# Fitting a nanobody to the aromatic face of a phage cold-shock domain

The surface this nanobody covers is a stretch of β-strands rich in exposed aromatic rings, bordered by loops that carry acidic side chains. It belongs to a cold-shock domain (CSD) protein from an uncultured Caudovirales phage.

Target sequence: MSDLEVYSGEVVWFHVEYGYGFITWQKDGVDQPDMFAHFSDIVLEGFKLLKAGQQVTFSLGTNNEGRPKATDIRIVG

Starting nanobody: QVQLQESGGGLVQAGGSLRLSCAASGSIYIIRQMGWYRQAPGKQREFVAISSRSGGYSAGSVKGRFTISRDNAKNTVYLQMNSLEPEDTAVYYCNVPDPRGFYWGQGTQVTVSA

Modelled complex:
Amino acid sequence: MSDLEVYSGEVVWFHVEYGYGFITWQKDGVDQPDMFAHFSDIVLEGFKLLKAGQQVTFSLGTNNEGRPKATDIRIVG
Amino acid sequence: QVQLQESGGGLVQAGGSLRLSCAASGSIYIIRQMGWYRQAPGKQREFVAISSRSGGYSAGSVKGRFTISRDNAKNTVYLQMNSLEPEDTAVYYCNVPDPRGFYWGQGTQVTVSA
């Protein structure tokens, strides 16, 4: 867990075969750069994927190259 | 398929500036994010900066020295590199994540001499 704060966002798109996508989100009501999402960070039983339009929660982290990414991604509802 | 054309690299003395450009073509989707990575000889590729529709983010190692911007009408991202240091020497790669792939440019060499 790389950040204790939890944010809400909406999935823009998710590439099922390569297992990544992007989430739009705001911090304190201010739009943020799209957040990178990787399948390995999705908290879900079974196949880990997202779909455009899904509402999610997540925390902030970085991948092994230093790119900002979502962690502990959970589908709301 | 998305095609990426980088330009603007070259040789510069420490303390100098360069401006990199990357133009994207061939996308059938709105390009939401464009970015830059770099790879120095013998090192792993590292993230440099991204520009999204609602702002951008730069790696801590270049924050304050590099500024990323984009022209959405031209699908072109720019990296303004100021106060260059020898440690910034690398091939700089443009990157566009797209619903059909994670596309890369061919790279442009930046060399910073002492």

Numbering runs sequentially along each chain, without an antibody scheme. All structures and outcomes here are computed from predicted interfaces, and none is measured. Each mutant is compared with the parent, the best design up to that point.

## G55A and F102D

In the binder, Gly55 of CDR2 grazes target Pro33, while Phe102 of CDR3 packs on target Tyr20 and hydrogen-bonds to it through the backbone. The mutant ranks far lower, with no reliable pose. Swapping a ring for a carboxylate may cost that packing, though the two changes are not separated.

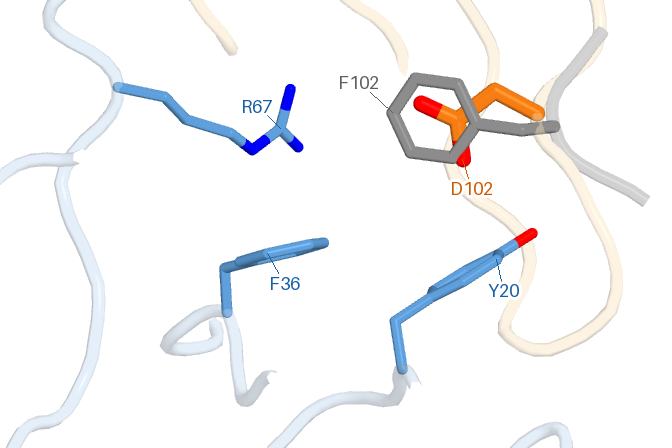
F102D (old side chain gray, new orange) overlaid on the parent's pose, with target Tyr20, Phe36 and Arg67 in blue. Here and below, any dashes link polar atoms that lie close in one sampled model; only those that persist from model to model count as bonds in the text.

## P97G and R100S

Binder Pro97 rests on target Phe22, and Arg100 brushes target His15 and Tyr18. Changing both is predicted to be severely damaging, and the model cannot place the nanobody. Glycine probably removes packing and loosens CDR3.

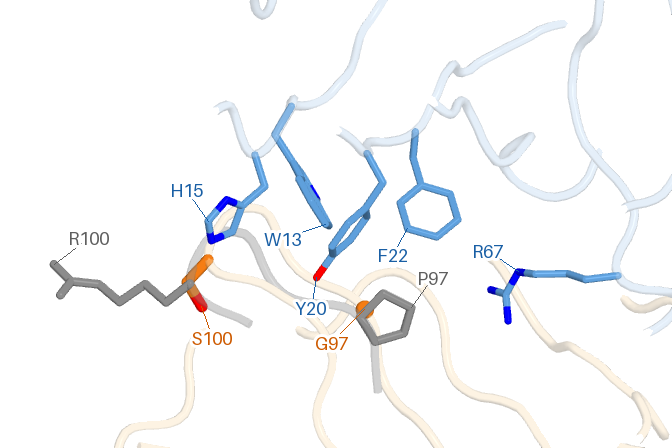
P97G and R100S on the parent's pose, near target His15 and Phe22.

## P99Y and G101Y

Binder Pro99 lies against target Trp13, its backbone hydrogen-bonded to His15; the backbone of Gly101 bonds to target Tyr20. The double tyrosine underperforms badly in silico. No convincing complex emerges, perhaps because two large rings distort this part of the loop.

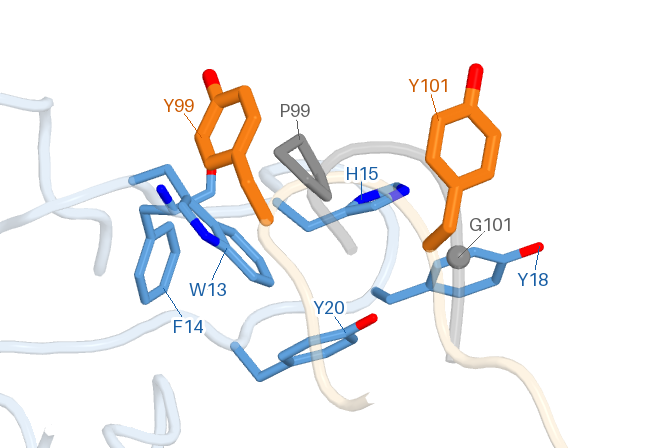
P99Y and G101Y on the parent's pose, near target Trp13, His15 and Tyr20.

## I28T and P97F

Ile28 of CDR1 has no steady target contact, and Pro97 touches only target Phe22. This mutant ranks higher and becomes the parent. Phe97 reaches target Trp13, Tyr20, Phe22 and Phe36, while Thr28 stays off the interface, so filling the aromatic cluster is the likely gain. Nearby, binder Gln33 trades hydrogen bonds to target Arg67 and the Asp34 backbone for bonds to the Trp13 and Asp34 side chains.

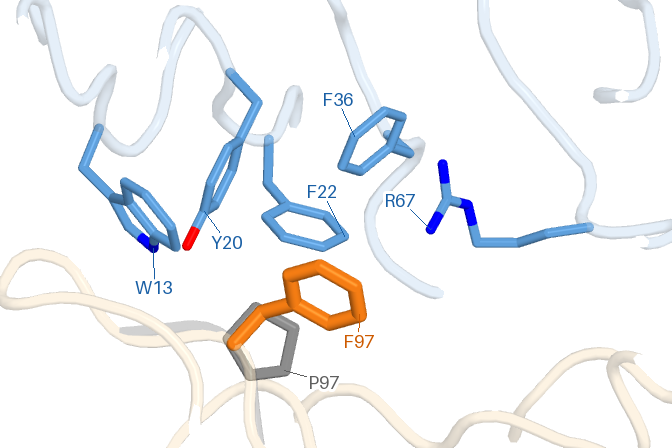
P97F among target Trp13, Tyr20, Phe22 and Phe36.

## Y57H and G101V

Binder Tyr57 packs on target Pro33, Met35 and Pro68, and hydrogen-bonds to Trp25 and the Pro33 backbone. Gly101 keeps its backbone bond to target Tyr20. By the model, the mutant is much less likely to bind, and its pose is unresolved. Histidine may fall short of tyrosine's reach, or position 101 may have no room for a bulky side chain.

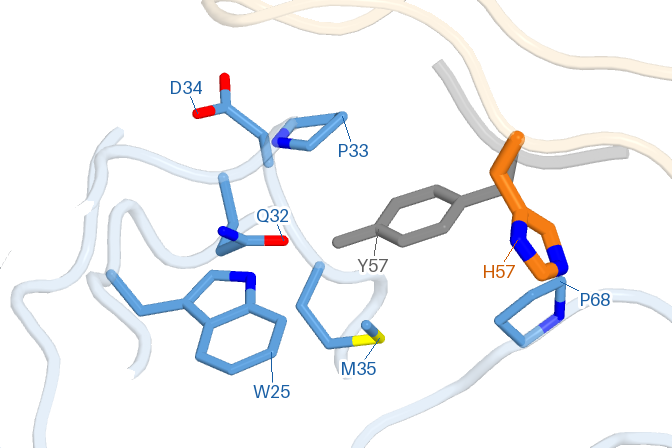
Y57H on the parent's pose, near target Trp25, Pro33 and Pro68.

## I30D, Q33N and G55A

Binder Ile30 makes no lasting contact, Gln33 packs on target Phe22 and bonds to Trp13 and Asp34, and Gly55 skims target Pro33. The trio outperforms the parent in silico and is carried forward.

Asn33 packs on target Phe22 and Asp34 and keeps the Asp34 bond, Ala55 settles against target Gln32 and Pro33, and Asp30 stays clear. Closer packing may outweigh the losses, which include a salt bridge from binder Arg53 to Asp34, but no single change can be credited. Ala55 working here suggests F102D was the first mutant's problem.

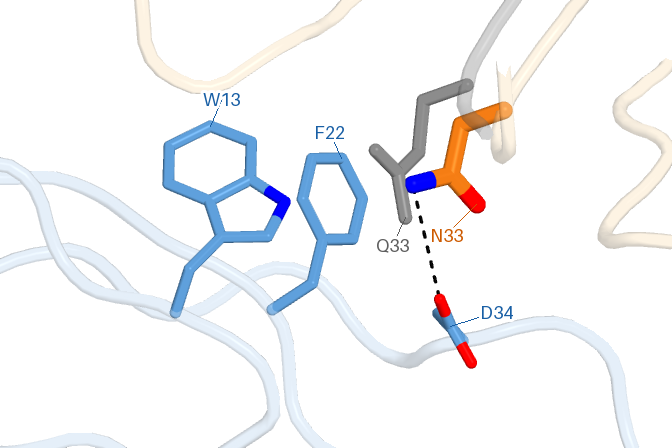
Q33N beside target Trp13, Phe22 and Asp34.

## R32L and S52A

Binder Arg32 packs on target Val12 and forms a salt bridge with Asp34. Ser52 packs on target Pro33 and Asp34 and bonds to the latter's backbone. The ranking drops steeply, and no dependable pose remains. Both polar links to Asp34 are removed at once, a plausible cause.

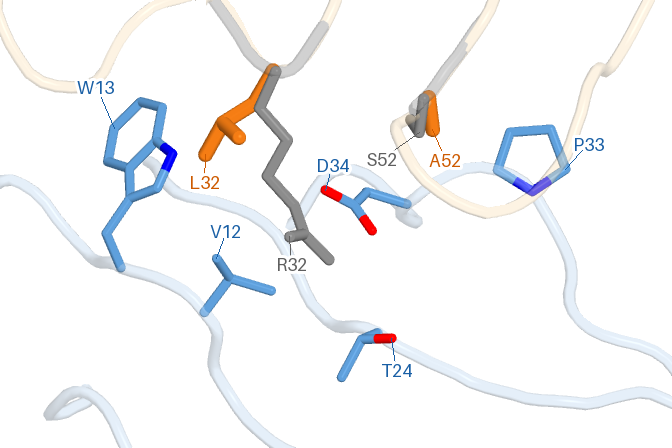
R32L and S52A on the parent's pose, near target Val12, Pro33 and Asp34.

## S52T and D98T

Binder Ser52 sits against target Pro33 and Asp34, whereas Asp98 only brushes target Trp13. This pair is predicted to be highly damaging and leaves the docking uncertain. Threonine keeps the hydroxyl at 52, but its extra methyl may crowd the target loop.

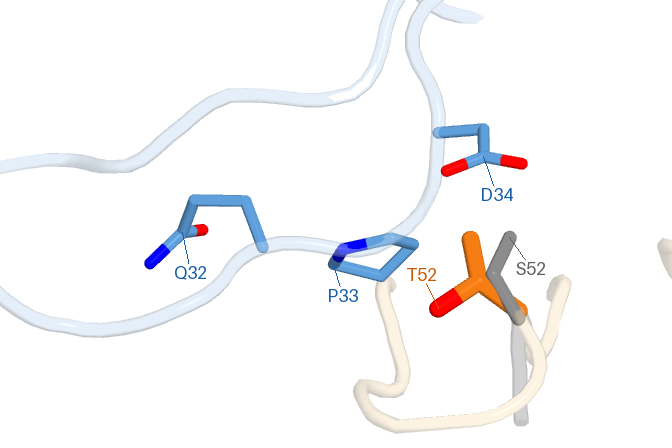
S52T on the parent's pose, near target Pro33 and Asp34.

## R32P and S52V

These changes again replace the binder's arginine and serine that hold target Asp34. The mutant ranks far below the parent, without a credible pose. Neither new side chain can donate a hydrogen bond, and proline may also strain CDR1.

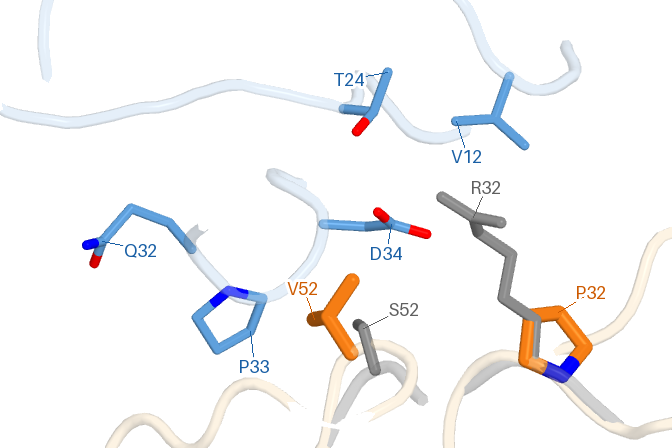
S52V and R32P on the parent's pose, near target Val12, Pro33 and Asp34.

## R32D and F97L

Binder Arg32 pairs with target Asp34, and in this parent Phe97 packs only on target Phe22. The mutant underperforms by a wide margin. The pose shifts: Asp32 bonds to target Trp13 but lies close to the like charge of Asp34, on which binder Asn33 loses its hold. Leu97 still packs on target Tyr20, Phe22 and Phe36, so repulsion is the likelier explanation.

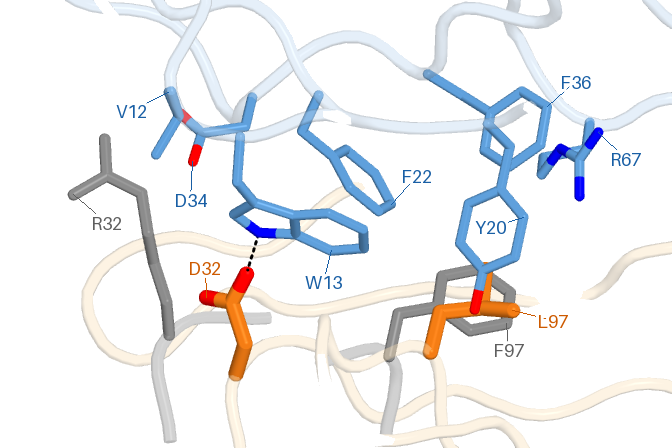
F97L and R32D with target Trp13, Phe22, Asp34 and Phe36.

## R32S and F102Y

Binder Arg32 spans target Val12 and Asp34, and Phe102 leans on target Tyr20. This mutant ranks lower. Ser32 packs on and bonds to target Trp13, while Tyr102 only grazes Tyr20. Binder Phe97 gains aromatic contacts, apparently too little to offset the lost salt bridge and thinner packing along the Asp34 loop.

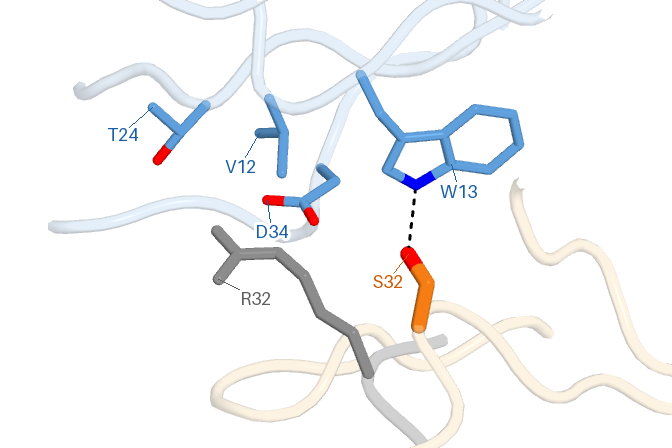
R32S near target Val12, Trp13 and Asp34.

## S52N and P99R

Binder Ser52 bonds to the backbone of target Asp34, and Pro99 covers target Trp13. Binding is predicted to be far less likely, and the model settles on no pose. Asparagine may be too large at 52, and a flexible arginine may poorly replace proline against the indole.

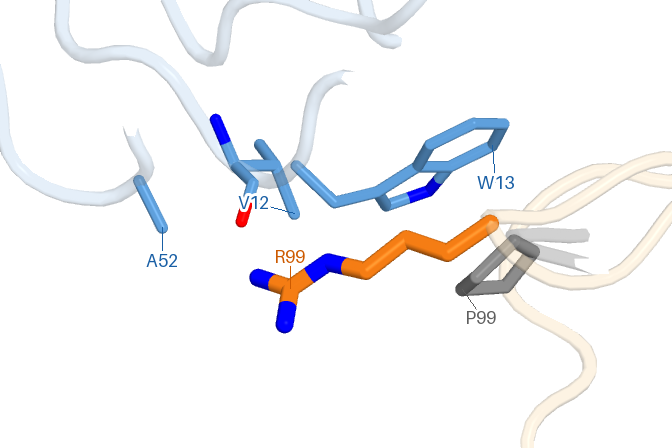
P99R on the parent's pose, near target Val12 and Trp13.

## F97Q, D98T and F102D

Binder Phe97 and Phe102 rest on target Phe22 and Tyr20 respectively, with Asp98 just reaching Trp13. The triple change is predicted to do heavy damage. No trustworthy complex forms, probably because polar groups replace two rings facing the aromatic patch.

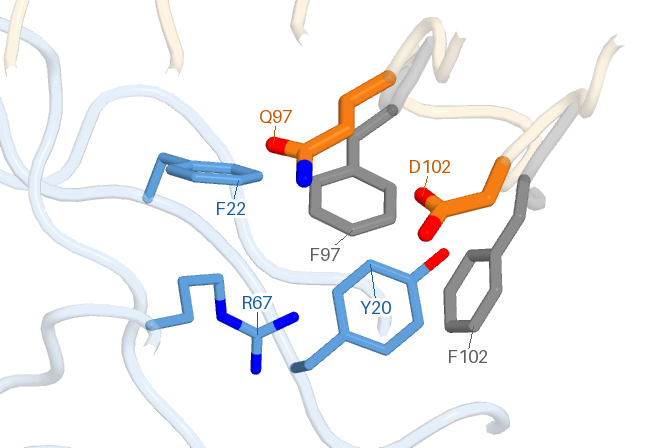
F97Q and F102D on the parent's pose, near target Tyr20 and Phe22.

## N33T and F97Y

Binder Asn33 bonds to target Asp34 and shares target Phe22 with Phe97. Their replacement ranks much lower. Thr33 keeps only Phe22, Tyr97 packs on Phe22 and Phe36, and framework Tyr37 loses its bond to target Arg67. Either missing hydrogen bond could account for the drop.

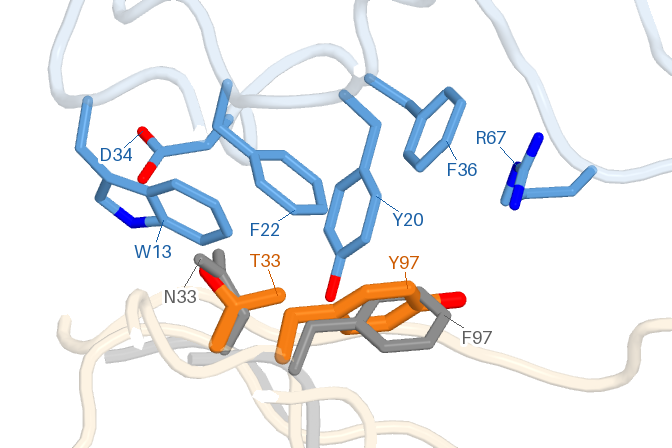
F97Y and N33T with target Phe22, Asp34, Phe36 and Arg67.

## G56T and D98T

Binder Gly56 and Asp98 make only glancing contact, with target Pro33 and Trp13 respectively. The pair is predicted to be advantageous and gives the new parent. Both threonines remain peripheral, but binder Phe97 regains target Tyr20 and Phe36, hinting at an indirect effect on loop shape. The earlier losses involving D98T therefore probably came from its companion changes.

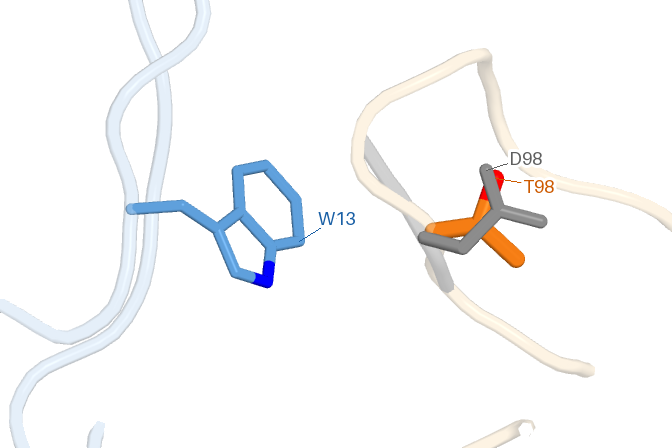
D98T beside target Trp13.

## T56G and P99I

Binder Thr56 skims target Pro33, and Pro99 packs on target Trp13. The mutant falls far down the ranking, with no clear pose. Earlier parents docked with Gly56, so suspicion falls on losing the proline, whose ring may fix the bend of CDR3.

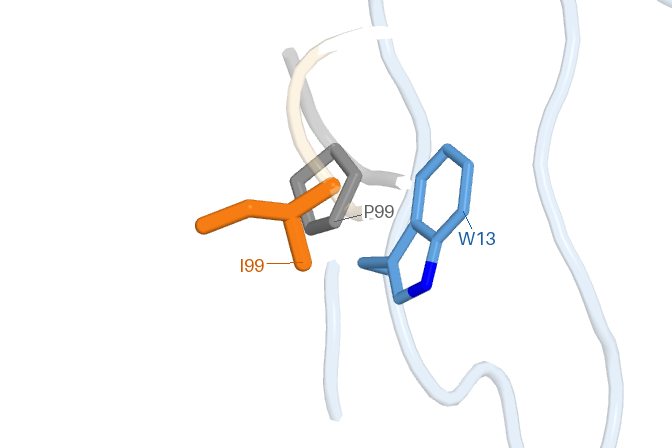
P99I on the parent's pose, beside target Trp13.

## R100F and F102D

Binder Arg100 lightly touches target Tyr18, while Phe102 packs on target Tyr20. The result underperforms in silico. Phe100 only brushes His15 and Tyr18, and Asp102 makes little contact with Tyr20. The lost ring packing likely hurts, though this complex still forms with Asp102.

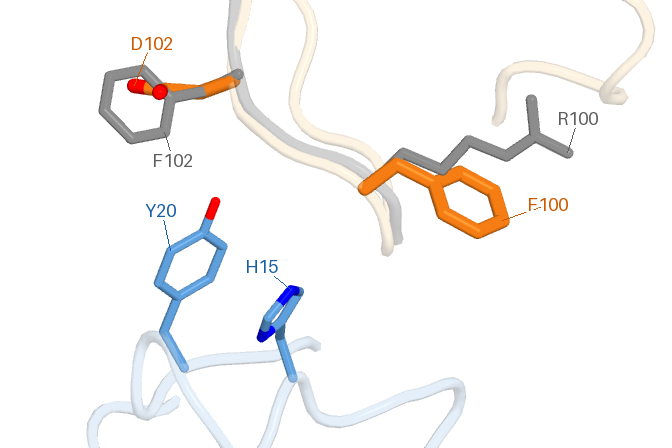
R100F and F102D near target His15 and Tyr20.

## Y29S and S54T

Neither binder Tyr29 nor Ser54 has a persistent target contact in this parent. By the model, the mutant is far less likely to bind, and it lacks a reliable pose. The contacts do not explain this.

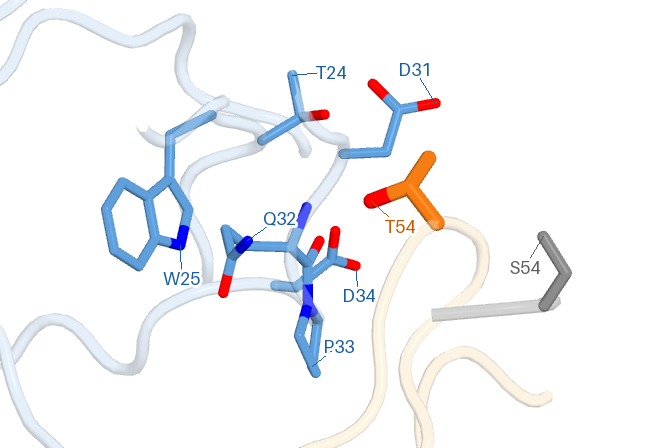
S54T on the parent's pose, near target Asp31, Gln32 and Pro33.

## R32V and F97I

Binder Arg32 packs on target Val12 and forms its salt bridge with Asp34, while Phe97 nestles among target Tyr20, Phe22 and Phe36. The mutant ranks far lower and cannot be placed with confidence. Valine removes the charge, and branched isoleucine may fit the cluster less well than a flat ring.

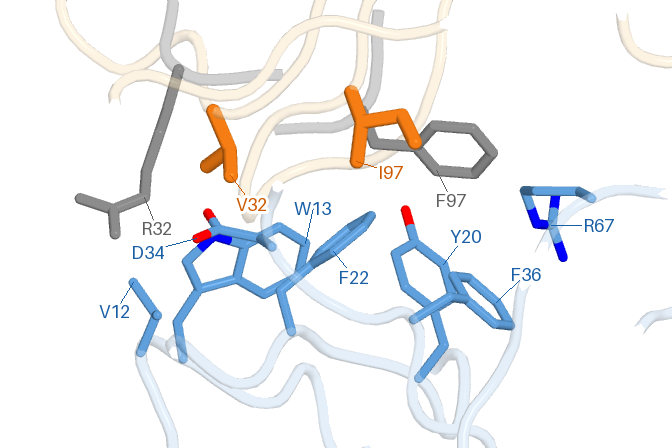
F97I and R32V on the parent's pose, near target Tyr20, Phe22, Asp34 and Phe36.

## The resulting design

The best design carries I28T, I30D, Q33N, G55A, G56T, P97F and D98T. It ranks far above the start, and its predicted interface is moderately confident.

Final sequence: QVQLQESGGGLVQAGGSLRLSCAASGSTYDIRNMGWYRQAPGKQREFVAISSRSATYSAGSVKGRFTISRDNAKNTVYLQMNSLEPEDTAVYYCNVFTPRGFYWGQGTQVTVSA

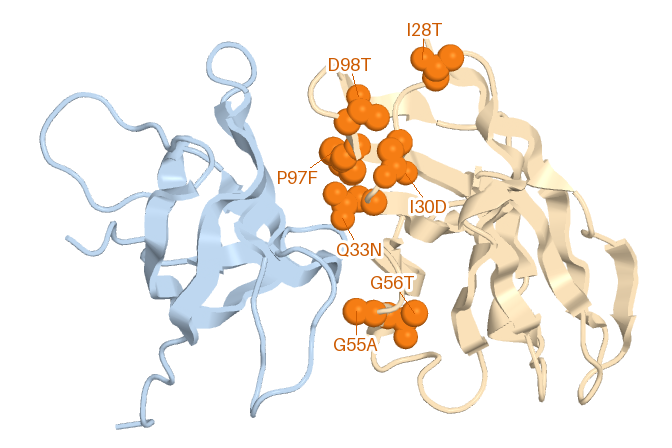
The final complex, with the target pale blue, the binder pale orange and the side chains that differ from the start as orange spheres.

## What this target wants

The predictions favor covering the target's aromatic face with rings: binder Phe97 among Tyr20, Phe22 and Phe36, Pro99 on Trp13, and Phe102 on Tyr20. At target Asp34 they favor a positive charge from Arg32, a short amide from Asn33 and a small hydroxyl from Ser52, with binder Ala55 and Tyr57 packing on neighboring Pro33.

The nanobody framework, never varied here, completes the interface. Its Arg45 pairs with target Glu65, Tyr37 bonds to Arg67, and Phe47 lies along Gly66, Arg67 and Pro68.

Because changes always came in groups, individual assignments remain inferences. Still, the predictions argue against neutral or acidic residues at binder position 32, replacing Ser52 or Pro99, adding bulk at 101, and giving up the phenylalanines at 97 and 102.